The starting design is a 72-residue minibinder modelled against precorrin-2 C(20)-methyltransferase from Heliobacteriaceae.

Target: MLGRFYGIGVGPGDPGLLTCRAVQLLQKVPVIFTPQGKGGGEGVATTIIRDVLPAETQVVSLHLPMTGDESRLQEAWDEAARQIYEVLASGREAAFITIGDCLLFSTYGYLLKSLQKINPEIEVESVPGITSFCAAASRVNIPLAEGEEPLLIVPALRDPEELRPLLRQFPNLVLMKVASRFDGVYDLLKEEGRDKSSLFISRCGTAEEKIEKDLSRLVGQKLDYLSLLLVKQKGEEI

Starting design: DDDDDSRELLAALAEGRANGGMIIIVAPSNHDDDNDYSISIHYVDDDGNSRRRTVPGITLARLAELVAALRS

Here is the predicted structure of the unmutated complex.
């Protein structure tokens, strides 16, 4: 009998933002798979769940490279799926955890496809998690969008100048991973009259959380990798 | 020059705007030297069903043009 498989979003950083379902499964499932951290240090997802795991729970790191080489990506997903399947085939349950939500900007979807190619009879449950931008909006009591307004989410930006036409068309934007592009984004926001209706948040929900309303104070500073901007309409007070 | 991709994207944008709550996600394409993005639109259609459309190969300038066309 195959064990069941779970995909679990563990939220953005604050363990208090774990869902009740996530906690129940984390305390039940014997094997937890997590993406391996890169550049040193412990992965954020593992840190979030550390204190809710039973002592006997096995935590396994998976190497899931970020590369443009499609065949190497597929090979990595297939190898990770084989590792997970060995656990399920033994009759044990397993989960894959990720920060935020498991079906938004996550390798979980690709991993799930590879796993289902091995055996389509695997029973799967996916548990949603609180996204970083939802947590940030809640932290500052600013709606991400209201009424019929669209919300544009930009998870990674190549060139700040690409935003210019979008700023003119969208009343609400979330710009993620802004650290390496911040000065260029700030200049653009200022030119378009939206710098004072924008908010910077980094490491939301952690002890290192930083919230800044005066974006000019951040110009030229080294900013945390886990940073985002909430961009509201011109003239909107925040 | 995929006119079909633009038409599909415009149709999804129009329906999502009519029903509110549209979330648009732009992700860089797999080609580093391109200005192309993959555009995902999450919305509720006229029948109340949750829909997700993903259209590849769209520039941000093109997305802005399509959105502007709906605001007219």
């Amino acid at each position: 009998m195959l064990g069941r498989f779970y995909g679990i979003g563990v939220g953005p950083g604050d363990p208090g933002l774990l869902t009740c379902r996530a906690v129940q499964l984390l305390q039940k499932v014997p094997v937890i798979f997590t993406p391996q951290g890169k550049g040193g240090g412990e992965g954020v997802a593992t840190t979030i769940i550390r204190d809710v795991l039973p002592a006997e729970t096995q935590v396994v790191s998976l190497h899931l490279p970020m590369t443009g080489d499609e065949s190497r990506l597929q090979e990595a997903w297939d190898e990770a799926a084989r590792q997970i399947y060995e656990v399920l085939a033994s009759g044990r349950e397993a989960a894959f955890i990720t920060i935020g939500d498991c079906l938004l900007f996550s390798t979980y979807g690709y991993l799930l496809k590879s796993l289902q190619k091995i055996n389509p009879e695997i029973e799967v449950e996916s548990v949603p998690g609180i996204t970083s931008f939802c947590a940030a909006a809640s932290r500052v009591n600013i709606p991400l969008a209201e009424g019929e307004e669209p919300l544009l989410i930009v998870p990674a930006l190549r060139d700040p100048e690409e935003l210019r036409p979008l700023l003119r068309q969208f009343p609400n934007l979330v710009l993620m991973k802004v650290a390496s592009r911040f000065d260029g984004v700030y200049d653009l926001l200022k030119e378009e009259g939206r710098d004072k209706s924008s908010l910077f948040i980094s490491r939301c929900g952690t002890a290192e959380e930083k919230i800044e309303k005066d974006l000019s104070r951040l110009v030229g500073q080294k900013l945390d990798y886990l940073s985002l901007l909430l961009v509201k309409q011109k003239g909107e007070e925040i | 020059d995929d006119d079909d991709d633009s038409r599909e994207l415009l149709a999804a944008l129009a329906e999502g705007r009519a029903n509110g709550g549209m979330i648009i996600i732009v992700a860089p394409s797999n080609h580093d030297d391109d200005n192309d993005y993959s555009i995902s639109i999450h919305y509720v259609d006229d029948d109340g069903n949750s829909r997700r459309r993903t259209v590849p190969g769209i520039t941000l300038a093109r997305l802005a043009e399509l959105v502007a066309a709906l605001r007219s």

The binder's first strand pairs with a target strand, M22, I24 and V26 forming backbone hydrogen bonds to target L151 and I153. Its second helix lies across target E162, P165, L166, Q169 and F170, and a loop reaches target R158. Residues numbered above 100 always belong to the target. All structures and binding effects here are computed and would need confirming by experiment. Each step mutates the parent sequence, the best design so far.

## Step 1: Position 24

In what direction, if any, would I24→V move predicted binding to the target?

Result: Upward, and V24 is carried forward. The smaller strand residue keeps its backbone bonds and its contacts with L152 and F170. Binder I23 now meets L151, and binder P28 meets A156, suggesting that the strand settles differently.

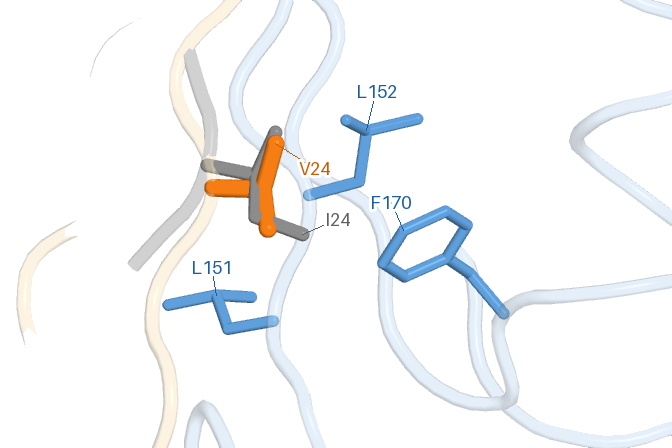
I24→V beside target L151, L152 and F170, with the old side chain gray, the new one orange and target residues blue. Throughout, dashed lines are the polar contacts of just the one model drawn; the text goes by what most predictions agree on, which may be fewer bonds.

## Step 2: Loop and second helix

Is H31→Q/D34→P/L63→R/A64→L predicted to make this a weaker binder?

Result: Yes, far weaker; the parent sequence stays. Binder H31 and D34 had backbone bonds to R158, while L63 and A64 rested on L166 and P165. The variant cannot be placed reliably. Arginine may suit the nonpolar L166 contact poorly, but no mutation is isolated.

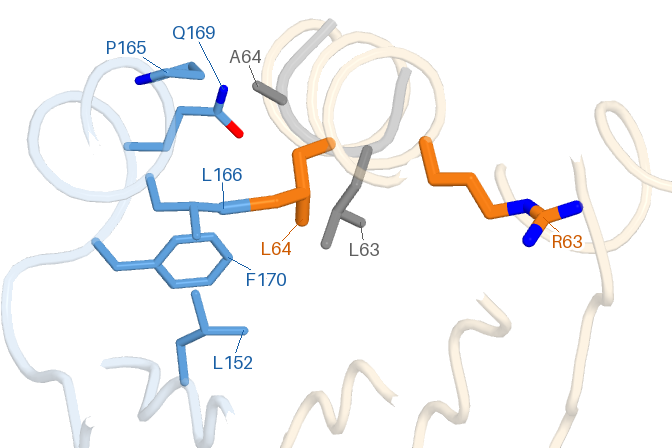
L63→R/A64→L near target P165, L166, Q169 and F170.

## Step 3: Positions 21, 26 and 60

Does G21→K/V26→M/L60→D render the modelled binder less effective?

Result: Yes, much less effective, and it is set aside. Binder G21 only grazed the target loop around E148, but V26 lay against V154, and L60 against E162 and L166. No dependable complex emerges. One possible cause is aspartate losing leucine's packing while repelling E162.

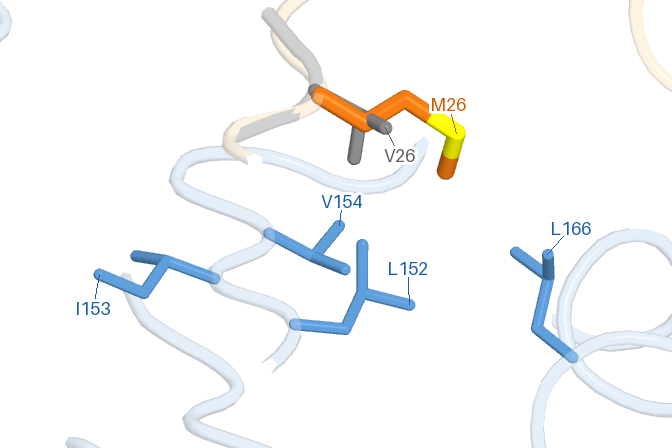
V26→M with target L152, I153, V154 and L166.

## Step 4: Position 67

Is V67→W bad news for predicted binding?

Result: No, it is good news, and W67 is kept. Valine on the second helix touched Q169 and F170. Tryptophan also reaches P150 and hydrogen-bonds to the Q169 backbone, which may explain the gain. Binder A68 and R71 make new contacts with Q169, and binder N30 bonds to target E70, although the I23–L151 and V24–F170 contacts lapse.

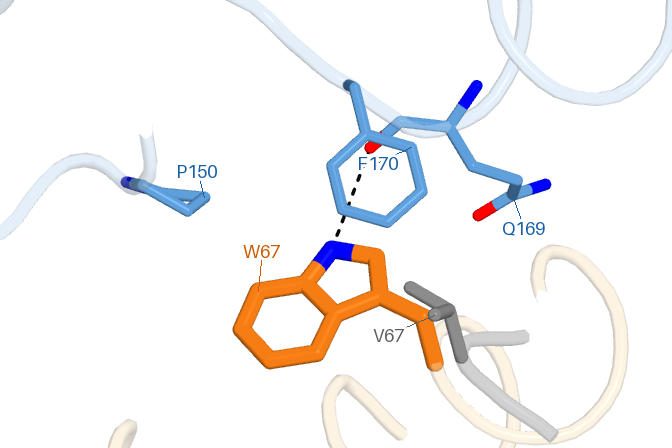
V67→W beside target P150, Q169 and F170.

## Step 5: Around the first strand, plus position 64

Is computed binding worse or better with G21→L/V26→M/P28→L/A64→E?

Result: Much worse, so none is kept. Binder G21 brushed E148, V26 met L152 and V154, P28 met A156, and A64 met P165. The new contacts are too uncertain to read. V26→M also appeared in step 3 and may crowd the paired strands, though it has company both times.

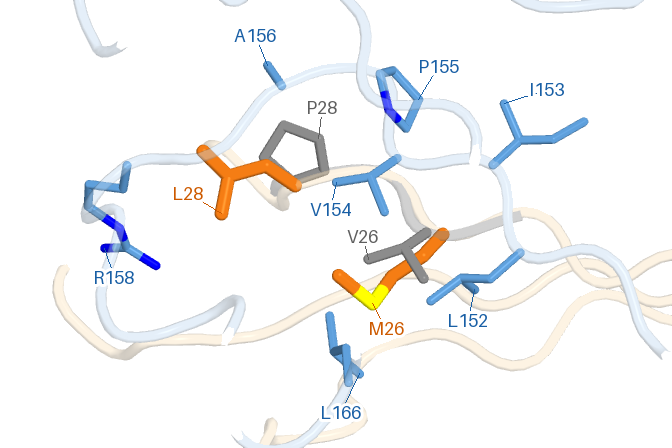
V26→M/P28→L near target L152, V154, A156 and R158.

## Step 6: Position 25

Statement: I25→K would impair predicted recognition of the target. True?

Result: True, and severely; I25 stays. This strand isoleucine nestled against F105 and I153, and with lysine no reliable binding arrangement is found. The mutation stands alone, so the likely lesson is that this hydrophobic patch cannot accommodate a charge.

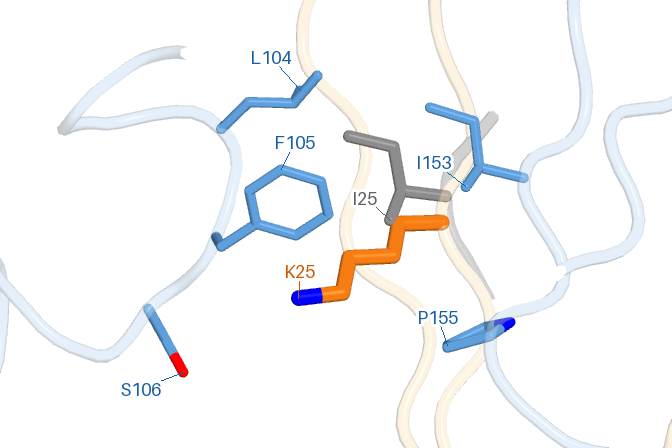
I25→K among target L104, F105, I153 and P155.

## Step 7: Positions 24, 27 and 61

Which way, if any, is V24→I/A27→E/A61→Q expected to move binding?

Result: Upward, and all three enter the parent sequence. Binder I24 regains F170, Q61 rests on P165 where alanine hardly reached, and E27 only skims F105 and P155. Binder M22, I25 and P28 gain contacts with P150, P155 and R158, respectively. Since step 1 favored valine, either the accompanying mutations supply the gain or the preference at 24 depends on its surroundings.

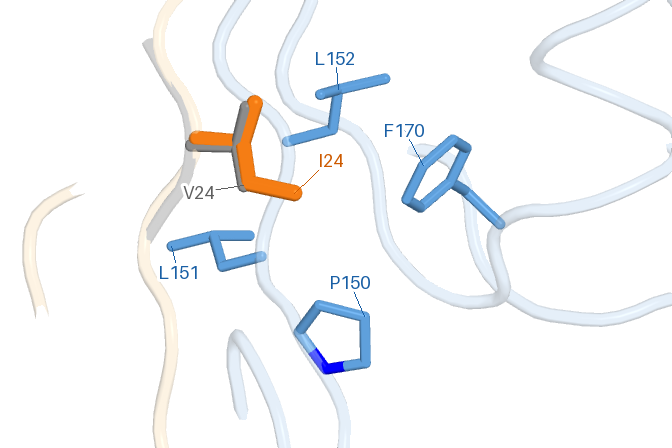
V24→I beside target P150, L151, L152 and F170.

## Step 8: Strand, loop and helix

Does I24→L/S29→D/D36→I/L60→K make this a weaker binder in the prediction?

Result: Yes, far weaker, and the parent sequence stands. Binder I24 contacted L152 and F170, S29 grazed R158, D36 bonded to R158 through its backbone, and L60 met E162 and L166. The variant has no trustworthy placement. As in step 3, a charge replaces L60, a plausible but unproven cause.

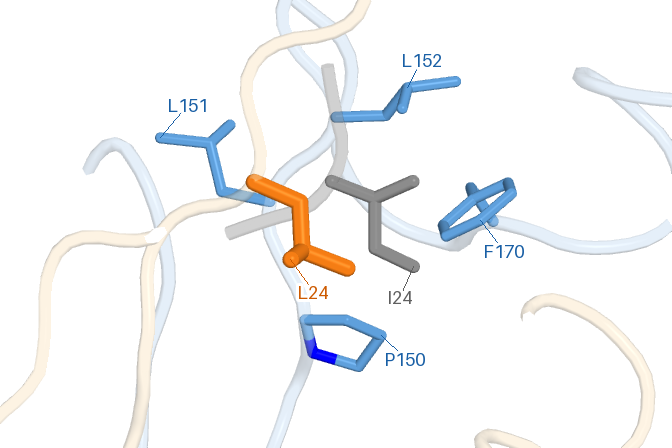
I24→L with target P150, L151, L152 and F170.

## Step 9: Positions 16 and 32

Should we expect G16→A/D32→P to be bad news for binding?

Result: No, good news; both are carried forward. Neither new residue touches the target steadily, and binder D32 had only brushed R158. Binder I23 regains L151, but the contacts hardly explain the improvement. Alanine may steady the first helix, and proline may stiffen the loop.

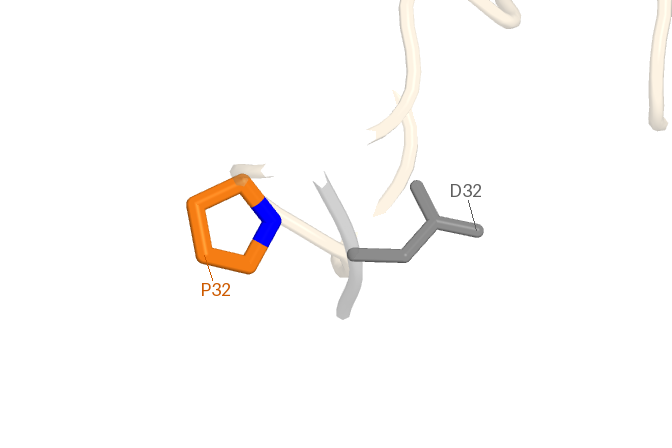
D32→P, with the old binder laid onto the new pose and no target residue close enough to draw.

## Step 10: First strand and loop

Is predicted binding worse or better with I23→M/I25→V/N35→R/D36→T?

Result: Better, and all four are retained. Binder M23 keeps L151 and I153 and extends to F133, while V25 holds F105 and I153 but releases P155. In the loop, R35 just grazes E162 and T36 loses the bond to R158. Binder V26 and P28 shift onto P155, and Y37 gains L157. A better hydrophobic fit is plausible, though the credit cannot be divided.

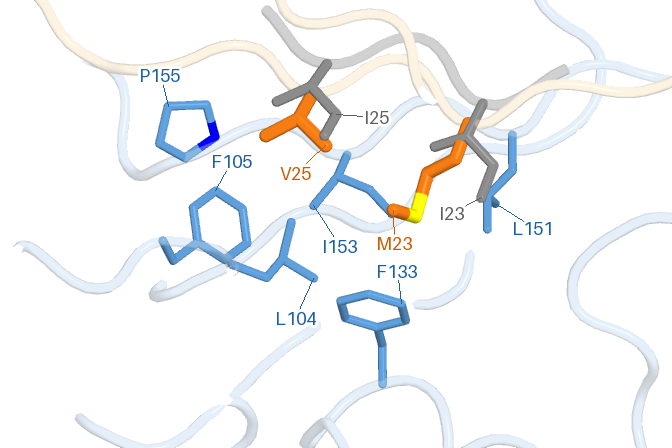
I23→M/I25→V among target F105, F133, L151 and I153.

## Step 11: Along the second helix

Statement: L60→K/Q61→I/A64→L would impair modelled recognition. True?

Result: True, by a large margin, so it is dropped. Binder L60 lay against L157, E162 and L166, Q61 against P165, and A64 against P165 and Q169. No convincing complex is predicted. Lysine may disrupt the nonpolar packing, and leucine may be too bulky at 64.

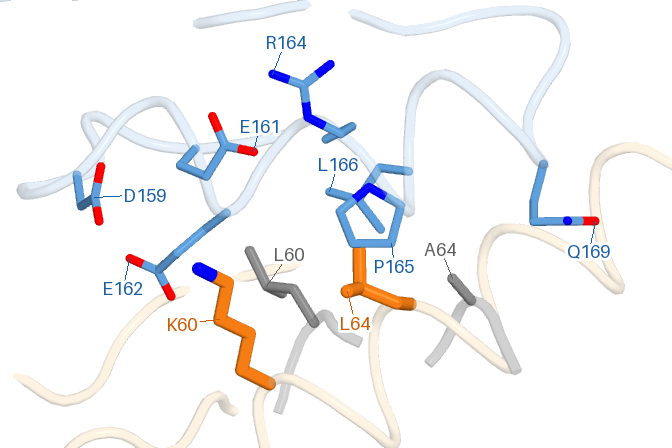
L60→K/A64→L laid onto the earlier design's pose, near target E162, P165, L166 and Q169.

## Step 12: Position 28

In what direction, if any, would P28→H move computed binding?

Result: It stays roughly put, and P28 remains. Histidine preserves this loop position's contact with P155 and adds a hydrogen bond to the A156 backbone. That bond may merely replace one with water.

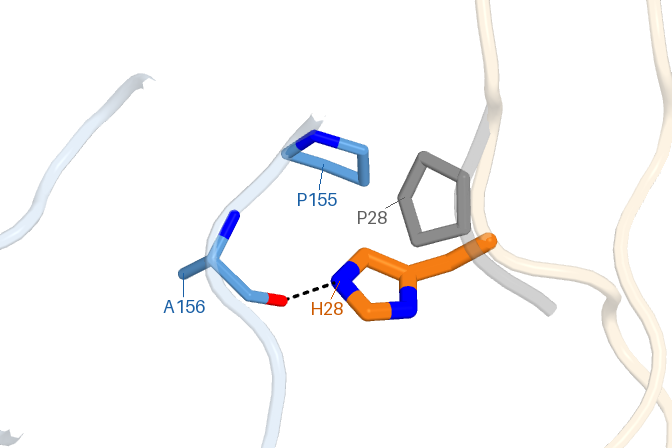
P28→H beside target P155 and A156.

## Step 13: Position 67 again

Is W67→D expected to render the binder less effective?

Result: No, about equally effective; the parent sequence keeps W67. Aspartate loses P150 but still touches Q169 and F170 and hydrogen-bonds to Q169. Binder R35 gains E162 as A68 loses Q169. Tryptophan's bulk seems dispensable here, perhaps because the polar contact compensates.

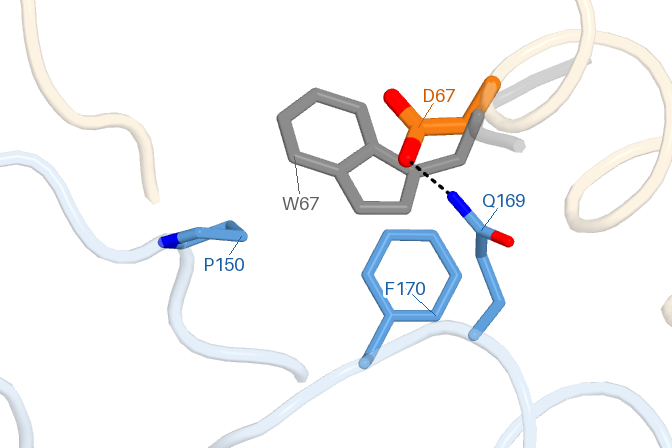
W67→D with target P150, Q169 and F170.

## Step 14: Position 23

Would M23→L be bad news for predicted binding?

Result: Neither good nor bad to any clear degree, so M23 stays. Leucine retains L151 and I153 without reaching F133. This suggests that the F133 contact gained in step 10 is not essential.

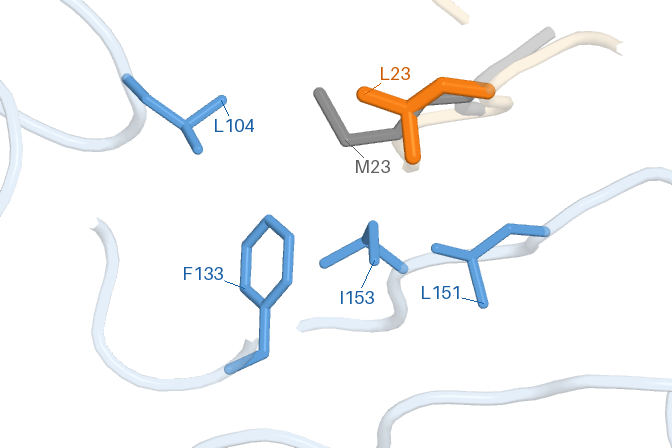
M23→L near target L104, F133, L151 and I153.

## Step 15: Positions 23, 26, 31 and 61

Is modelled binding worse or better with M23→E/V26→P/H31→D/Q61→A?

Result: Far worse, and nothing is adopted. Binder M23 sat among F133, L151 and I153, V26 paired with I153, Q61 touched P165, and H31 had no stable contact. The variant's placement is unresolved. Glutamate brings charge to a hydrophobic site, and proline lacks the backbone NH used in strand pairing; either could be responsible.

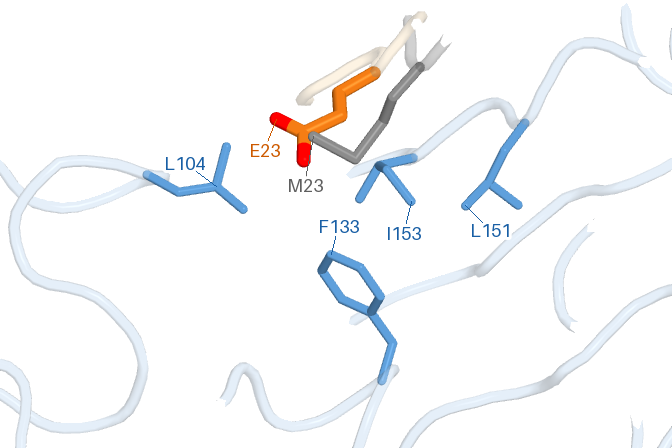
M23→E laid onto the earlier design's pose, beside target L104, F133, L151 and I153.

## What this target wants

The best design comes from step 10 and is predicted to bind far better than the start. It carries G16→A/I23→M/I25→V/A27→E/D32→P/N35→R/D36→T/A61→Q/V67→W.

Final design: DDDDDSRELLAALAEARANGGMMIVVEPSNHPDDRTYSISIHYVDDDGNSRRRTVPGITLQRLAELWAALRS

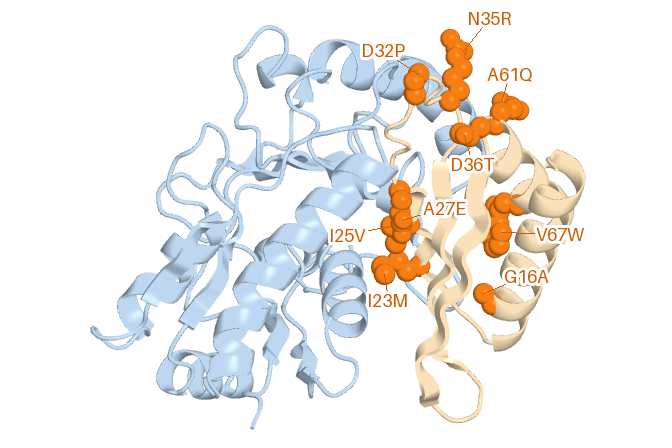
The final complex, with the target pale blue, the binder pale orange and side chains that differ from the start as orange spheres.

The predictions favor a binder strand whose positions 22, 24 and 26 pair with target L151 and I153. Its side chains are best kept hydrophobic: methionine or leucine at 23, isoleucine or valine at 24 and 25, and valine at 26. On the second helix, they favor leucines at 60 and 63 against L166, a small residue at 64 beside P165, and tryptophan or aspartate at 67 against Q169 and F170. Binder Y37 and R71, never varied, add hydrogen bonds to E162 and Q169.

The clearest thing to avoid is lysine at 25. Charge at 23, 60 or 63, methionine or proline at 26, and larger residues at 64 also accompany large predicted losses, though only ever alongside other mutations.